Design review of a nanobody against the DUF3718 domain-containing protein from Pseudidiomarina

Target sequence: MLLLAAIGTLLPITPVSAQALSGTDELALVFCTYVRDNDSNRLRSKLRAERLRMRDIYSSVRCNDSSLIQFALRHKSYDIGRYIASSVEPEDIQASGDYEWARQHQLLDNPIGQVLRARLTQ

Starting nanobody, numbered sequentially along the chain: QVQLQESGGGLVQPGGSLRLSCAASGDLSRISLVGWYRQAPGHQRELVAVKVSRGGTNYTESVKGRFTISRDNARKMVYLQMNSLKPEDTAVYYCNALVKSPDDDDDDQYDYWGQGTQVTVSS

Predicted structure:
């Protein structure tokens, strides 16, 4: 009787797509890529080079149909996601539905989720 | 720039209590959140507690009801009160602050960390 060994590593690179509601898709793709890669230093540098702030882009950028916070949660990008979750206005977090999305996906027990919860207990 | 220095760690019996303190200095007006992380040997650093400056607090599930983060702005202190300590709470505990850039046109934030304080819970 052959035992099927489960391969514990799945290595497909998920393609990143990006949508900008009021900007170029090329710039949005760069932001999404830095979020996927947990590269907060490059995100900060890119925002500065473009003379943009996180609050200027948060509501308009989607990464694979997700907000930047949701995208960070899916990729376990906890450093950049915590930075984003602390930087944006609560109204934009609410408008994107980030807390409820994270709750429904059971993605609240991590540094991003802890910041999201803390923003709501005021 | 901000400097953080932890104190209050030590050896304690299971069920005991400790209060960690984090003295903050420098430009504290731009702190957007403070937190406590811990790192046990062979484990990644994990966020234990967070307090948002214009918001509330949150805790990792394993410490809820036992740990309390607080901030005293007048004394420039951040605290972690740890009650009902268990052996699995043994770790180096780090104070953290996320601080907004002073540049009006730049909303970057920067992490600052203390050196860490050892907490050991043993029978």

The structures here were computed rather than measured, so every effect on binding should be read as a prediction.

Predicted binding after G56L+D111N was far worse than that of the starting design. Binder G56, in CDR2, had shared a backbone hydrogen bond with target A118, and D111, in CDR3, had formed a salt bridge with target R82. The variant could not be placed reliably, so crowding by leucine and loss of the charge were only possible explanations.

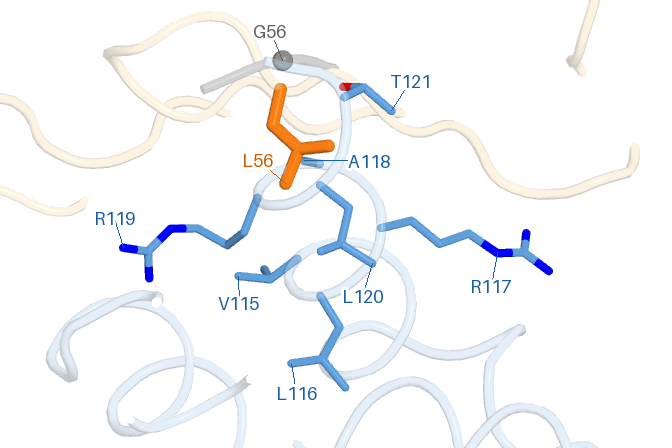
G56L laid onto the earlier pose near target R117, A118 and T121, with the old residue in gray, the new one in orange and the target in blue. Only one of the repeated predictions is pictured each time, with dashes for its possible hydrogen bonds; only those that persist from model to model count as bonds in the text.

My read on V52W+D111Q was a probable loss in predicted affinity. Binder V52 had rested against target A118 and R119, where tryptophan may have been too large, and glutamine could not keep the salt bridge to target R82. No dependable pose emerged to test either idea.

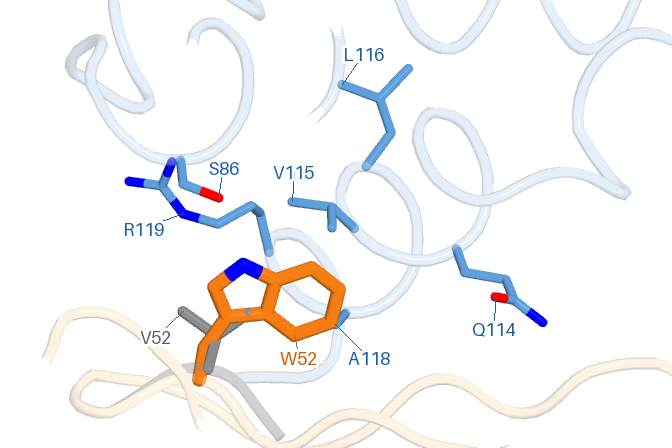
V52W laid onto the earlier pose near target V115, A118 and R119.

In the computations, G56E+L98Q+Q109H+D111Q was predicted to weaken binding greatly. Binder Q109 had hydrogen-bonded to target S87 and leaned on target Y83, while L98 had made little contact. The design also gave up the glycine at 56 and the acid at 111. With four substitutions and an uncertain pose, none could be singled out.

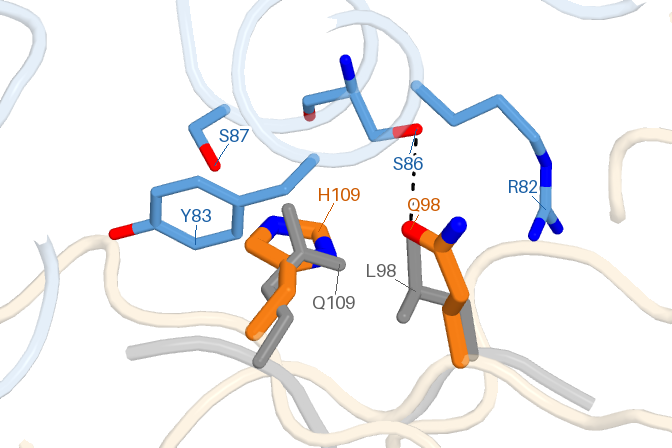
Q109H+L98Q beside target R82, Y83, S86 and S87.

Introduced into the starting design, S32N+N58S gave a much improved predicted affinity, and this design became the current lead. Binder S32, in CDR1, had only grazed target S86, whereas asparagine hydrogen-bonded to its backbone. At 58, the shorter serine kept contact with target Q114 and R117 while adding a hydrogen bond to the former and contact with target A118. The backbones of binder Y59 and E61 also bonded to target Q114 and D109, respectively, suggesting a closer fit. Either substitution could have driven the gain.

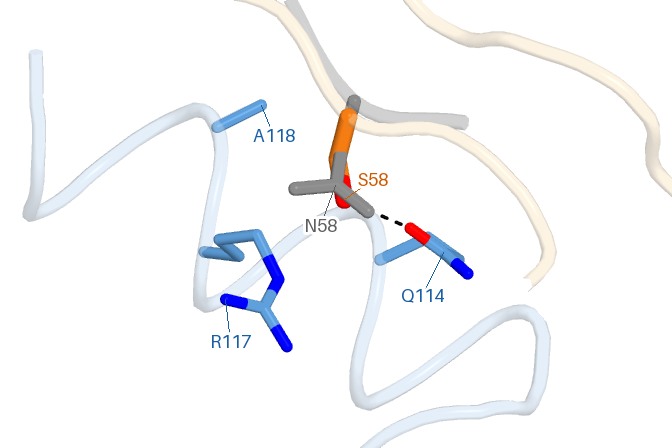
N58S beside target Q114, R117 and A118.

Modelled binding after D107Q+D108W was on par with that of the current lead, which was retained. Binder position 107 lost its salt bridge to target R55, and 108 lost those to target R44 and R48. Tryptophan instead lay against target S40, L43, R44 and Y83, so added packing may have offset the missing charge pairs.

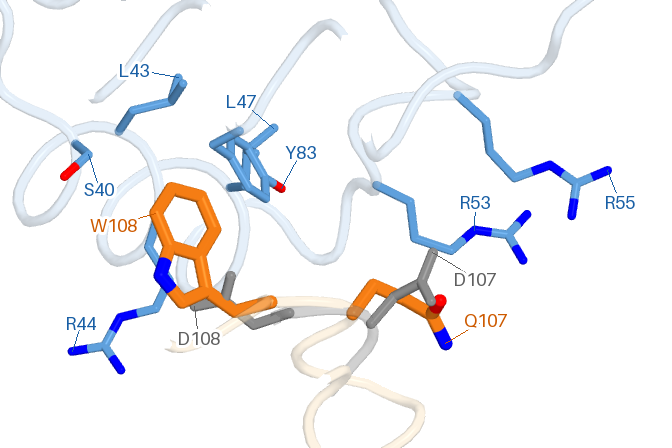
D107Q+D108W with target S40, L43, R44, R53, R55 and Y83.

I read S58Q+D107Y as a large loss in predicted affinity. It replaced the serine fitted against target Q114, R117 and A118, and the aspartate paired with target R55. Both new side chains were larger and may not have fitted, but the pose was too uncertain to tell.

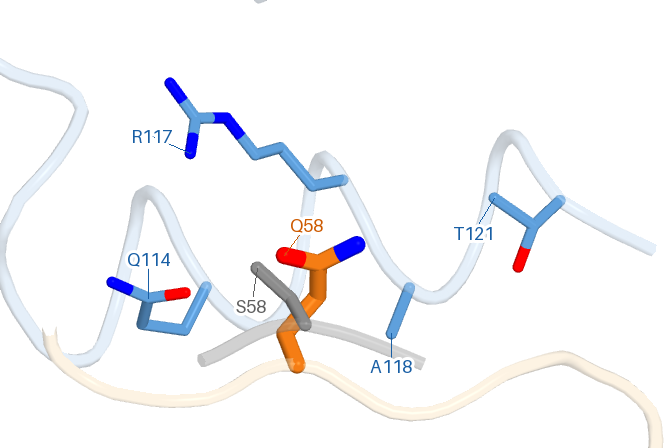
S58Q beside target Q114, R117, A118 and T121.

S58D+D111E was predicted to leave binding about unchanged and was not carried forward. Binder D58 traded the hydrogen bond to target Q114 for a salt bridge with target R117, plausibly an even exchange for a side chain that was still short. Binder E111 kept the salt bridge to target R82, suggesting that either acid could serve there.

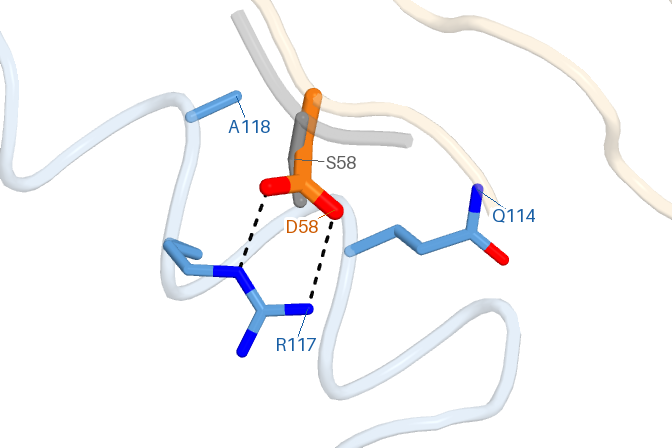
S58D beside target Q114, R117 and A118.

With V52A+L98I+Q109E+Y110W, computed affinity improved, and all four substitutions entered the current lead. Alanine kept valine's contacts with target A118 and R119, and binder I98 now rested on target S86. Binder E109 hydrogen-bonded to target S86 and, through its own backbone, to target R44, which W110 only brushed. The unchanged binder L33 gained contact with target S86, V115 and R119. Snugger packing was a plausible cause, though no substitution was isolated.

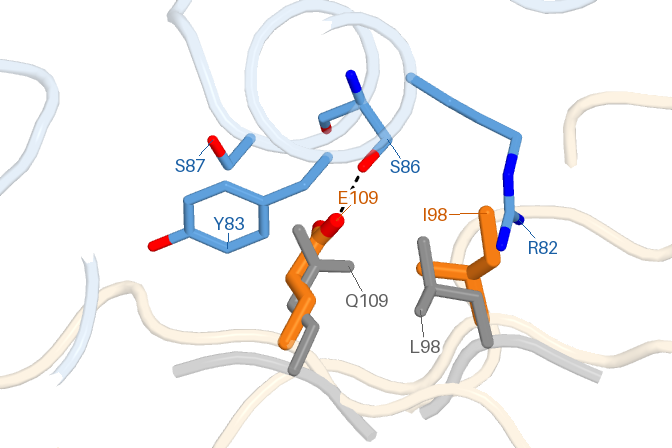
Q109E+L98I beside target R82, Y83, S86 and S87.

Predicted binding after Y59S+D105W was better than that of the current lead, and both substitutions were kept. Binder D105 had scarcely reached target R53, whereas tryptophan lay against target R51 and R53; a broad aromatic ring often pairs well with arginine. Binder position 59 kept its backbone hydrogen bond to target Q114. The contacts pointed toward the tryptophan, but it was not tested alone.

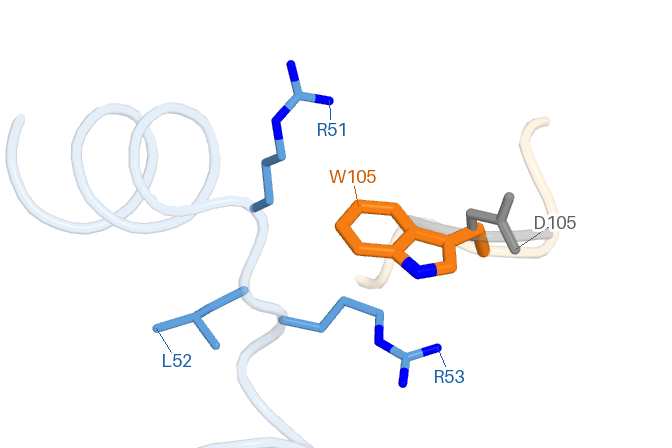
D105W beside target R51, L52 and R53.

My read on N32Q+A52I+W105E+D111Q was a probable drop in modelled affinity. Binder Q32 lost the hydrogen bond to the backbone of target S86, E105 lost the ring's packing against target R51 and R53, and Q111 lost the salt bridge to target R82. Binder I52 kept alanine's partners. Any of these losses could have contributed, as could the loss of binder L33's contacts.

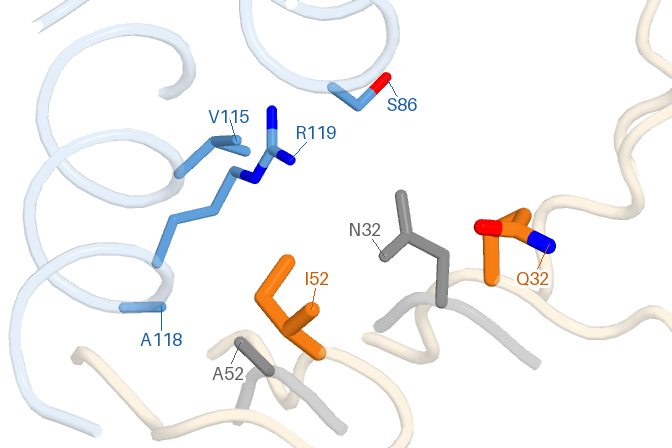
A52I+N32Q with target S86, V115, A118 and R119.

In the computations, G55E+S58F was predicted to weaken binding sharply. Binder G55 had sat at the fringe of target A118, T121 and Q122, while S58 had been closely engaged with the target helix around Q114. Added bulk in this part of CDR2 may have prevented a close approach, although no trustworthy pose was available to show it.

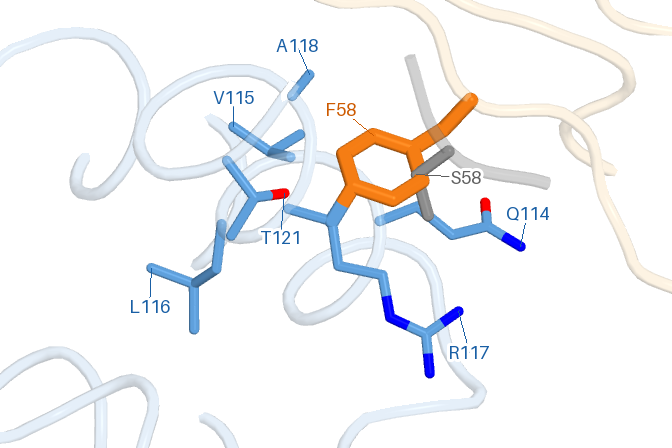
S58F near target Q114, R117, A118 and T121.

Introduced into the current lead, S58F+D107S left predicted affinity badly compromised. Binder F58 still touched target Q114 and R117, but lacked serine's hydrogen bond and its contact with target A118. Binder S107 left target R53 and R55, and its backbone bonded to target R44 and R48 instead. The nanobody shifted, and its L33 and A52 lost contact with target R119, consistent with a disturbance well beyond the substituted positions.

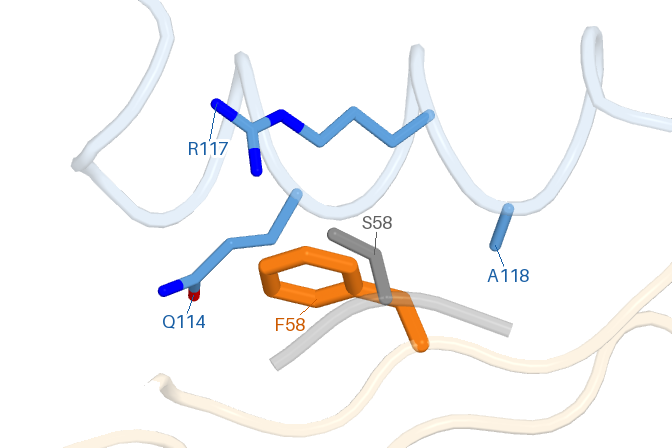
S58F beside target Q114, R117 and A118.

Computed binding after L33T+D111E was level with that of the current lead, which stayed in place. Threonine added a hydrogen bond to target S86 but gave up leucine's contact with target V115, and binder E111 again paired with target R82. The pose moved, with binder N32 gaining contacts as S58 and S59 lost some, and these changes may have cancelled.

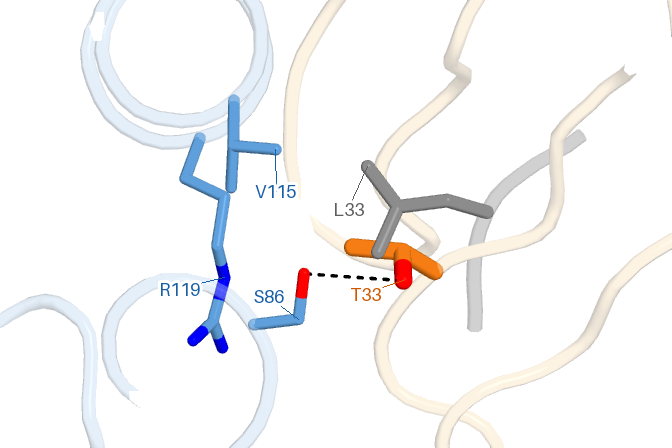
L33T beside target S86, V115 and R119.

I took D104Y+E109L to be a probable loss in predicted affinity. Binder position 104 made only marginal contact with either side chain. Leucine at 109 rested against target Y83, S86 and S87, but the hydrogen bonds to target S86 and R44 were gone. That suggested the site wanted hydrogen bonding as well as packing, although the tyrosine may have shared the cost.

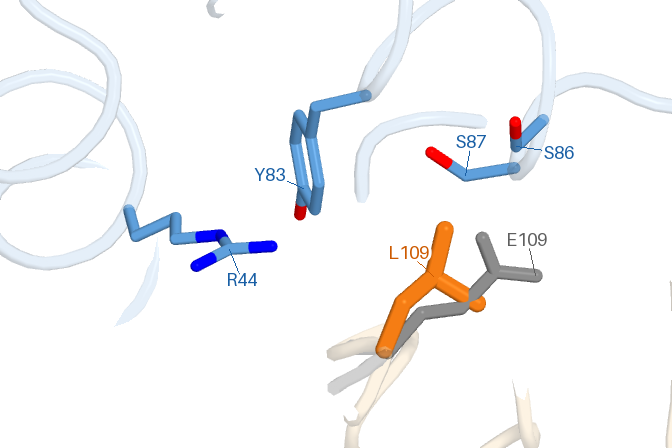
E109L beside target R44, Y83, S86 and S87.

G55I+D107Y was predicted to weaken binding greatly. Binder Y107 lost the contact with target R53 and both the salt bridge and the hydrogen bond to target R55. Binder I55 hardly met the target, and its neighbor G56 lost its backbone hydrogen bonds to target A118 and T121. Both loops appeared to have loosened, and their shares of the loss could not be separated.

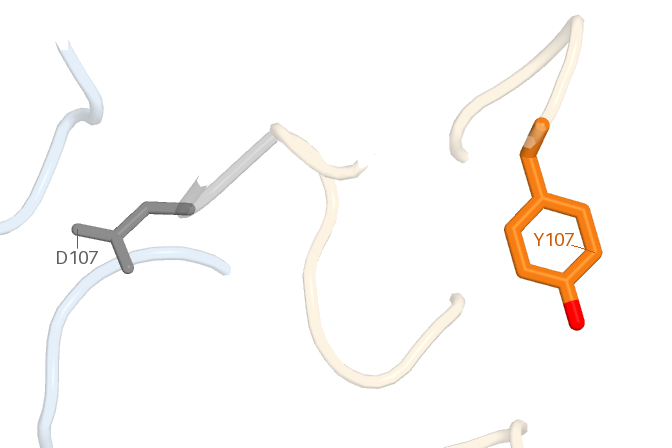
D107Y, with the old binder laid onto the new pose and no target residue near enough to draw.

With S58Q+S59Y, modelled affinity was severely compromised. Binder Q58 stayed against target Q114, R117 and A118 but lost serine's hydrogen bond, and the backbones of binder Y59 and E61 no longer bonded to target Q114 and D109. Earlier leads had made those backbone bonds with tyrosine at 59, so the longer side chain at 58 was the likelier cause.

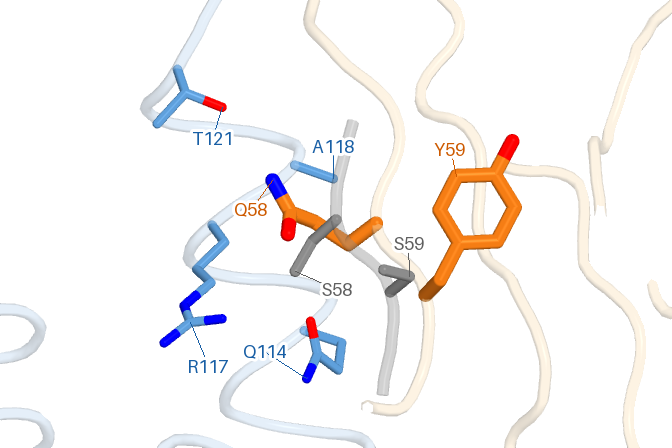
S58Q+S59Y beside target Q114, R117, A118 and T121.

The best design overall carried S32N+V52A+N58S+Y59S+L98I+D105W+Q109E+Y110W. It was predicted to bind far better than the starting nanobody, and its interface was modelled with confidence.

Final sequence: QVQLQESGGGLVQPGGSLRLSCAASGDLSRINLVGWYRQAPGHQRELVAVKASRGGTSSTESVKGRFTISRDNARKMVYLQMNSLKPEDTAVYYCNAIVKSPDDWDDDEWDYWGQGTQVTVSS

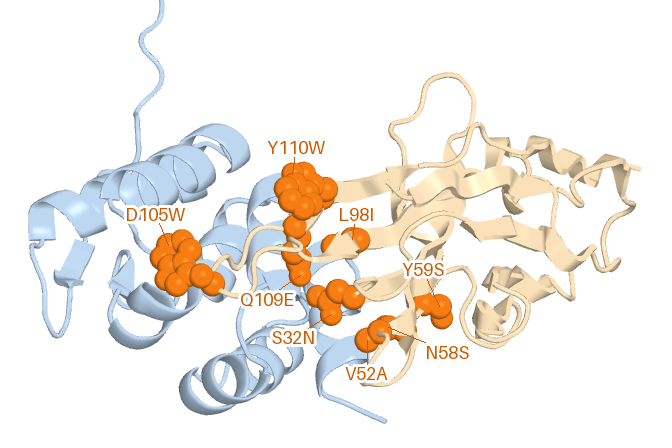
The whole final complex, with the target in pale blue, the binder in pale orange and the side chains that differ from the start as orange spheres.

The predictions favored a compact CDR2 against the target stretch from Q114 to T121: a small hydrophobic side chain at binder position 52, glycines at 55 and 56, and a short polar side chain at 58, where serine served and aspartate was tolerated. Binder L47 and V50 added packing against target Q114, while binder T60 and E61 held target D109. Around target S86, the favored arrangement combined hydrogen bonds from binder N32 and E109 with hydrophobic contact from binder L33 and I98.

Against the target's arginines, the predictions favored acids and an aromatic ring in CDR3. Binder D107 paired with target R55, D108 with target R44 and R48, and either acid at 111 with target R82, while binder W105 covered target R51 and R53. The acids at 107 and 108 were replaceable together by glutamine and tryptophan, though without predicted gain.

Because substitutions always came in groups, the cautions rested on recurring patterns. Predicted binding fell in every design that put glutamine or phenylalanine at binder position 58, replaced the glycine at 55 or 56, enlarged 52 beyond valine, put tyrosine at 107, or removed the negative charge at 111.